# Swapping side chains in an antibody against a bacterial glyoxalase

The target is a bacterial glyoxalase. The site, approached by an antibody Fv, spans strands, neighbouring loops and part of a helix.

Target: MKLNAGIITSKLDETKKFYRDVLGFGVRFESDWYILLHTPDGNDEIAFLQPEHPGQAPVFQPAFNGKGVFLTIEVEDVDAEYKRIKELKIPVVVELKNEDWGDRHFAVVDPNGIGIDFVKHTAPGS

Starting design: VH: EVKLLESGGGLVQPGGSQKLSCAASGFTFSDYEMSWVRQAPGKGLEWIGEIRAVNGNANYTPSLKDKFIISRDNAKNTLYLQMSKVRSEDTALYYCARVKNSLMDYWGQGTTLTVSS VL: DIVMTQAAFSNPVTLGTSASISCRSSKSLLGFKGIIFLYWYLQKPGQSPQLLIYQGSKRASGVPDRFSSSGSGTDFTLRISRVEAEDVGVYYCAQGKEFPFTFGGGTKLEIK

Co-folded model of the target and the binder:
Amino acid sequence: MKLNAGIITSKLDETKKFYRDVLGFGVRFESDWYILLHTPDGNDEIAFLQPEHPGQAPVFQPAFNGKGVFLTIEVEDVDAEYKRIKELKIPVVVELKNEDWGDRHFAVVDPNGIGIDFVKHTAPGS
Amino acid sequence: EVKLLESGGGLVQPGGSQKLSCAASGFTFSDYEMSWVRQAPGKGLEWIGEIRAVNGNANYTPSLKDKFIISRDNAKNTLYLQMSKVRSEDTALYYCARVKNSLMDYWGQGTTLTVSS
Amino acid sequence: DIVMTQAAFSNPVTLGTSASISCRSSKSLLGFKGIIFLYWYLQKPGQSPQLLIYQGSKRASGVPDRFSSSGSGTDFTLRISRVEAEDVGVYYCAQGKEFPFTFGGGTKLEIK
């Protein structure tokens, strides 16, 4: 069993540019109404789709409303990722920090309002 | 209109290093993934790897990882393949290709690497 | 890794008749909404590969309509109706479903 998310958005071009150019994702497939992106290592995928596409069942037609979804991206070196994101001048919405439960992370927001949480899972006090 | 021109091939000694180049024109280079593919004499096509458009991340055929390094210079519209510790089995025609939708849609003419025995 | 399997040679054909070239993948190449991550290339003698078919069945620009491809998720057939002398070469199937991208071993089209 494999899982990926599909996000229904009218901002396909902006989303493609952000994930490709800022997050380093690759494009596995795209058309005028559908984009399949993969993580830099190629192992995981996420899709973005135009709203109200007549080839989709009704449950898959309404646009994402911009709230209540975030992605966790585990990285080997979250400090290096933070520096890279800062050099690209991307606004950081959660400052790089250690959490009490052991995570070291920071977050940005994609063009759709989806939080992108870059995380290194660590023991407390690492 | 899309043009890809490989260069940098030639004769190399076993154990040596070589860097191949691919000059791109006729499209916005920084918008596309790029790939290297090779073909040994009388053999089929072998995918070497693919590099992302902007951030330099690359994926490789596992047996070639750490031996070959794909890089790019978007300001120069150039794709590179750095090869190290080459062996006679690396003798091949090396193609660069533009990638769209996981498809290598335009290919160069290739440049030949010959590893002398 | 997805293994792509082709016979090294087609059954020899007479000019003007039909040829078929088979390809099998070790894993389904079917994606979302019937998208198929299968591609066909022709390598004519002394040339680089050229794209014939993408997304399982769509002809690339400039490819004659006598080329067609059909298949399920793992079994694919390239069909050439009315074979011409210029169709001689090696036909490769390839997959773009997952890394590493892989090619079949190639099928040489033979004409009687």

Numbering is sequential along each chain. All structures and outcomes are computed predictions, untested by experiment.

## Light-chain F to Y at position 37 and F to L at position 99

How do two conservative swaps fare?

The design ranks far worse. Originally, light-chain F37 rests against target R28 and F29, and light-chain F99 against target H38 and G42. With one ring hydroxylated and the other removed, no reliable complex emerges, and neither swap can be singled out.

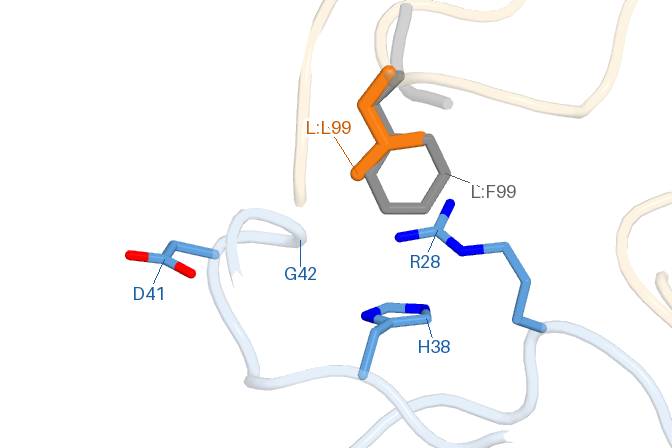
Light-chain F (gray) to L (orange) at position 99, with target R28, H38 and G42 (blue). In every panel, a dashed line is a polar contact in that particular model; the text goes by what most predictions agree on, which may be fewer bonds.

## Heavy-chain S to W at position 102, light-chain F to L at position 37

What if one loop gains a ring while another loses one?

This ranks far worse, with no dependable placement. Heavy-chain S102 hydrogen-bonds to the backbone of target R28, which light-chain F37 also touches. Tryptophan may crowd that spot, or leucine may cover it poorly.

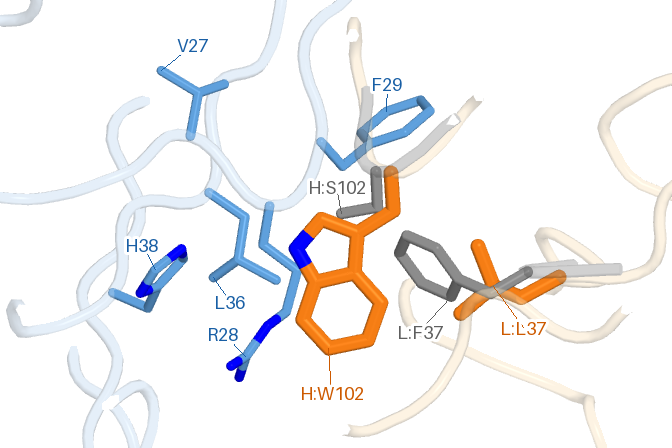
Swaps to heavy-chain W102 and light-chain L37, with target R28 and F29.

## Heavy-chain E to D at position 33, light-chain F to Y at position 32

Do a shorter acid and an added hydroxyl matter?

Together they rank far worse. Heavy-chain E33 only grazes the target around V27, while light-chain F32 meets target W33, Y34 and L49. That hydrophobic patch might disfavor a hydroxyl, but the new arrangement is too uncertain to tell.

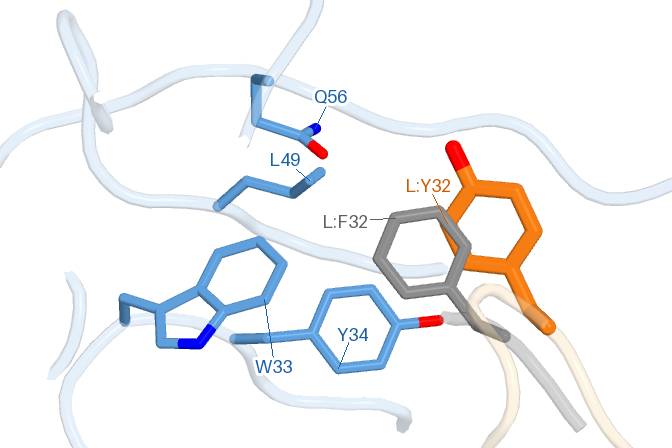
The swap to light-chain Y32, with target W33, Y34 and L49.

## Heavy-chain R to Y at position 52 and N to D at position 55

How does CDR-H2 take a ring and an acid?

The pair ranks far worse and cannot be placed confidently. Beforehand, heavy-chain R52 hydrogen-bonds to target P40's backbone and heavy-chain N55 touches target G24. Rigid bulk, or negative charge near backbone carbonyls, could be responsible.

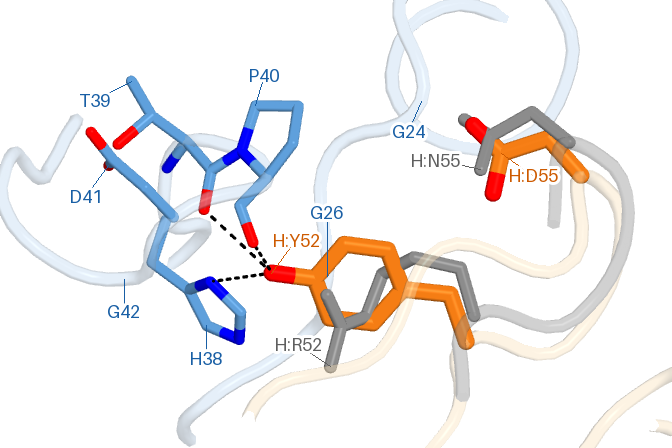
Swaps to heavy-chain Y52 and D55, with target G24 and P40.

## Heavy-chain E to Q at position 33, light-chain K to R at position 33

What comes of neutralizing an acid and enlarging a base?

The result ranks far worse. Light-chain K33 lies against target W33 and hydrogen-bonds to target Q56 and the G55 backbone. Arginine may fit poorly, or the heavy-chain charge may matter; no trustworthy structure settles it.

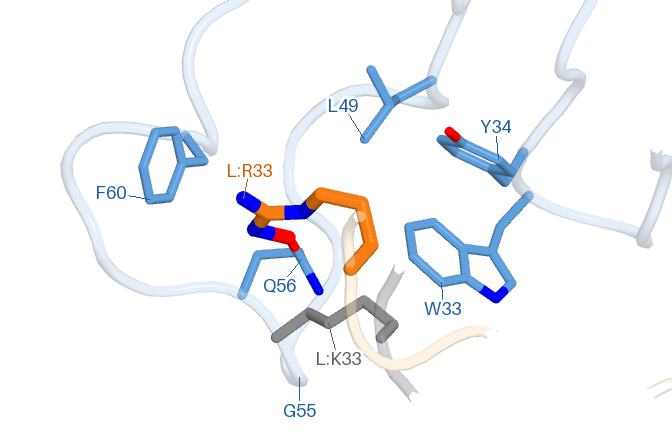
The swap to light-chain R33, with target W33, G55 and Q56.

## Heavy-chain E to L at position 33 and R to V at position 52

Can hydrophobic side chains replace two charges?

This trial ranks far worse, leaving the docking uncertain. Valine cannot reproduce arginine's hydrogen bond to target P40. Every trial replacing heavy-chain E33 has fared badly, though always with a second swap.

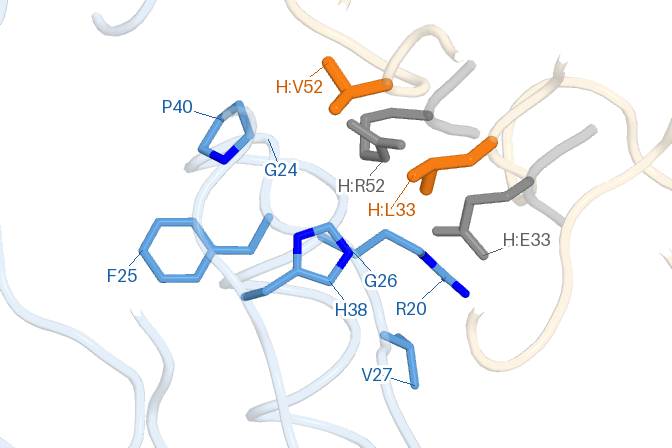
Swaps to heavy-chain L33 and V52, with target V27 and P40.

## Light-chain F to Y at position 99

What does a single hydroxyl do in CDR-L3?

The design ranks worse, so the start remains the running best. Tyrosine keeps the packing on target H38 and G42 and hydrogen-bonds to H38. Although CDR-H2 gains contacts, heavy-chain N59 loses its bond to target D41's backbone, and light-chain F32 and K33 leave target W33. These losses may outweigh the gains.

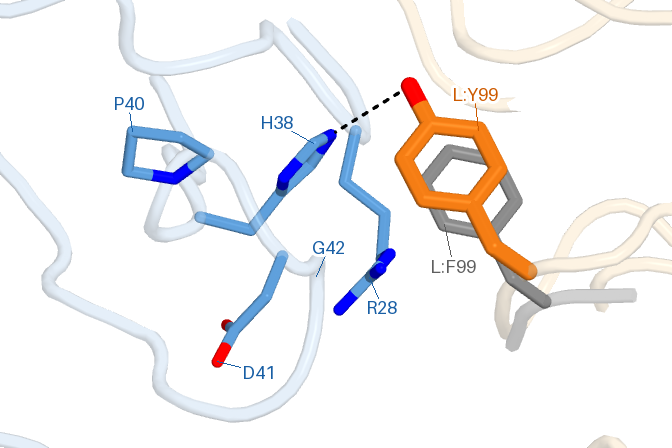
The swap to light-chain Y99, with target H38 and G42.

## Light-chain K to F at position 33

How does a ring compare with lysine in CDR-L1?

It ranks better and becomes the running best. Phenylalanine gives up lysine's hydrogen bonds but nestles against target W33, Y34, L49 and Q56. This largely hydrophobic patch probably suits a ring, enough to offset light-chain F32 leaving target W33 and Y34, and light-chain E98 losing its salt bridge to target K2.

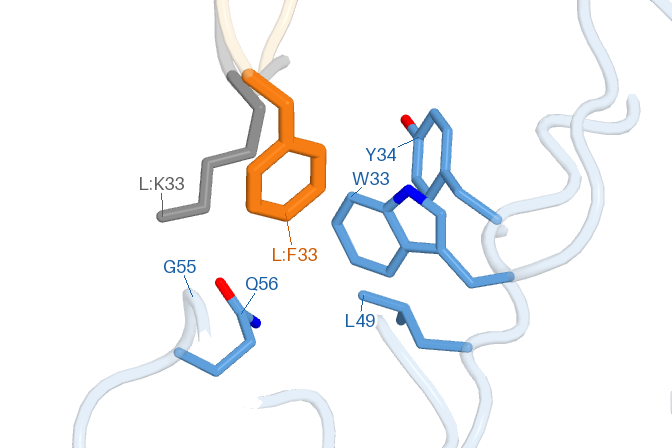
The swap to light-chain F33, with target W33, Y34, L49 and Q56.

## Light-chain F to E at position 99

Would an acid suit this position?

Glutamate ranks far worse than the running best, yielding no convincing complex. It removes the ring lying on target H38 and G42, and burying a charge there is probably costly.

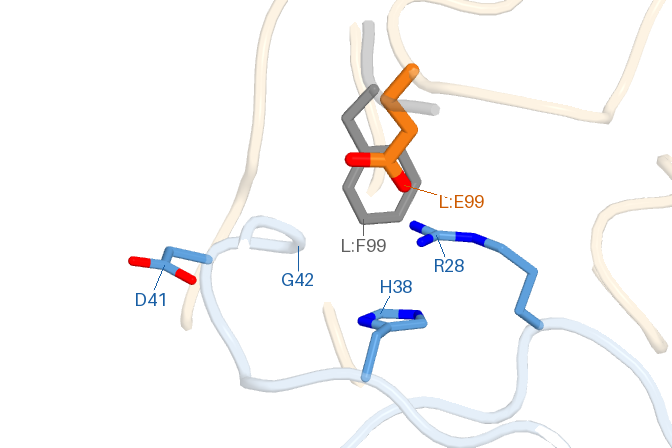
The swap to light-chain E99, with target H38, D41 and G42.

## Heavy-chain N to F at position 101 and S to D at position 102

What happens when CDR-H3 gains bulk and charge?

The variant ranks far worse, its orientation unresolved. Heavy-chain N101 touches target F29 and hydrogen-bonds to target E30's backbone, as heavy-chain S102 does to target R28's. Neither new side chain can ordinarily donate a hydrogen bond, a plausible cause.

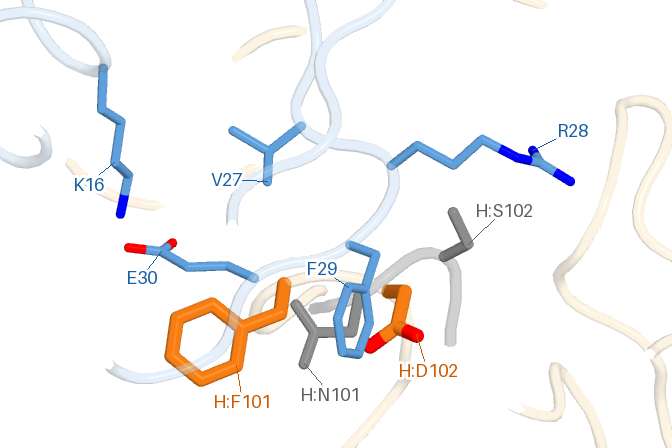
Swaps to heavy-chain F101 and D102, with target R28, F29 and E30.

## Heavy-chain R to L at position 52 and N to S at position 55

How do smaller, neutral residues fare in CDR-H2?

They rank better, and both carry forward. In the previous running best, heavy-chain R52 and N55 merely skim the target. Now leucine presses on target G26 and P40, and serine on target G24. Heavy-chain E33 and N57 gain hydrogen bonds to the backbones of target V27 and P40 respectively, and heavy-chain D31 regains its starting salt bridge to target R20. Together, the swaps may let the loop settle closer.

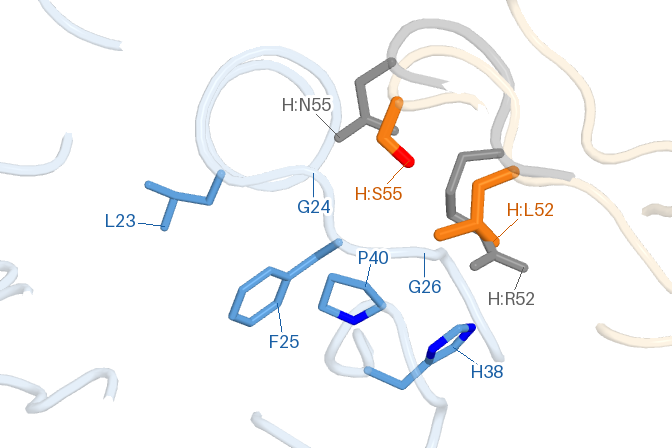
Swaps to heavy-chain L52 and S55, with target G24, G26 and P40.

## Light-chain F to T at position 99

What about a small polar residue here?

Threonine ranks worse. It makes no lasting contact where phenylalanine covers target H38 and G42. Despite gains elsewhere, heavy-chain N57 and N59 lose their hydrogen bonds to target P40, suggesting the ring also supports neighbouring contacts.

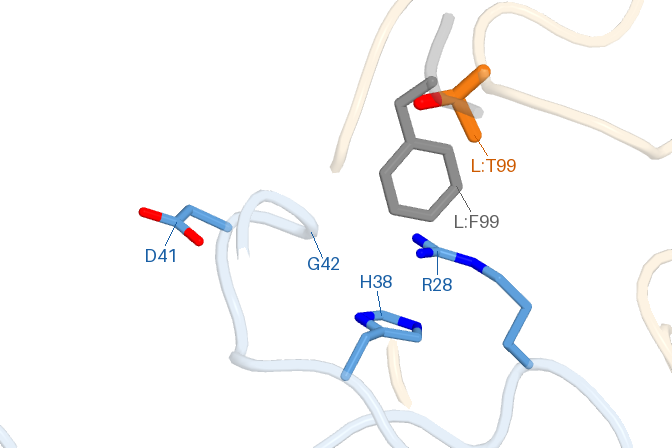
The swap to light-chain T99, with target H38 and G42.

## Heavy-chain N to Y at position 57 and L to H at position 103

What do two new rings bring?

This design ranks better and becomes the running best. Tyrosine trades asparagine's hydrogen bond to target P40 for packing that extends across target P40 and D41. Heavy-chain position 103 makes no consistent target contact before or after. The broader packing may explain the gain, but neither swap is tested alone.

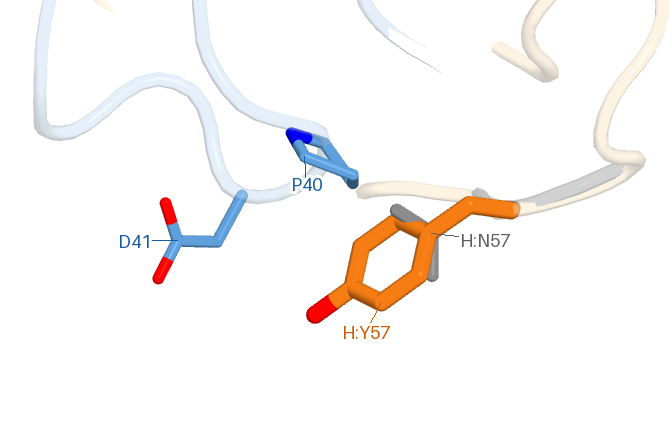
The swap to heavy-chain Y57, with target P40 and D41.

## Heavy-chain S to E at position 55, light-chain F to N at position 37

How does the interface respond to more polarity?

The combination ranks far worse, with no credible fit. Glutamate brings bulk and charge where serine meets target G24, while asparagine replaces the ring against target R28 and F29. Either could be responsible.

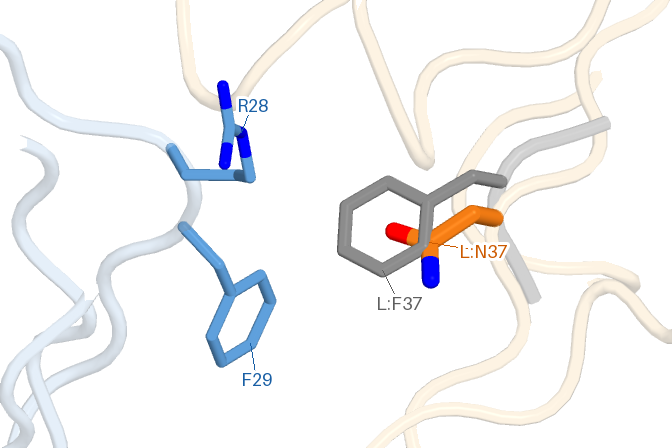
The swap to light-chain N37, with target R28 and F29.

## What this target wants

The overall best ranks far better than the start and has a confidently predicted interface. It carries light-chain F33 and heavy-chain L52, S55, Y57 and H103.

Final design: VH: EVKLLESGGGLVQPGGSQKLSCAASGFTFSDYEMSWVRQAPGKGLEWIGEILAVSGYANYTPSLKDKFIISRDNAKNTLYLQMSKVRSEDTALYYCARVKNSHMDYWGQGTTLTVSS VL: DIVMTQAAFSNPVTLGTSASISCRSSKSLLGFFGIIFLYWYLQKPGQSPQLLIYQGSKRASGVPDRFSSSGSGTDFTLRISRVEAEDVGVYYCAQGKEFPFTFGGGTKLEIK

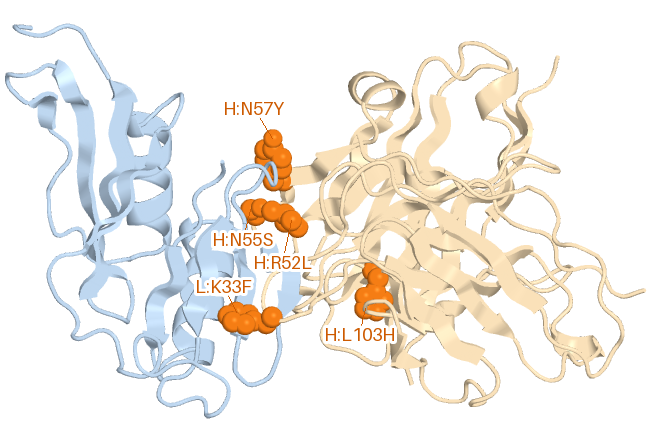
The final complex, with the target pale blue, the binder pale orange and changed side chains as orange spheres.

The predictions favor light-chain phenylalanines at position 33 against target W33, Y34 and L49, and at position 99 against target H38 and G42. Single swaps support both. Light-chain F37, over target R28 and F29, also seems worth keeping, though that evidence comes from paired swaps.

Heavy-chain preferences likewise rest on pairs: leucine at 52 and serine at 55 beside the target's glycines, and tyrosine at 57 over target P40 and D41. The favored design retains acidic heavy-chain D31 and E33, facing target R20 and V27, and small hydrogen-bond donors at heavy-chain 101 and 102 along the target backbone.

The predictions discourage replacing light-chain F99, even with tyrosine, and more tentatively, placing acids at heavy-chain 55 or bulk and charge at heavy-chain 101 and 102.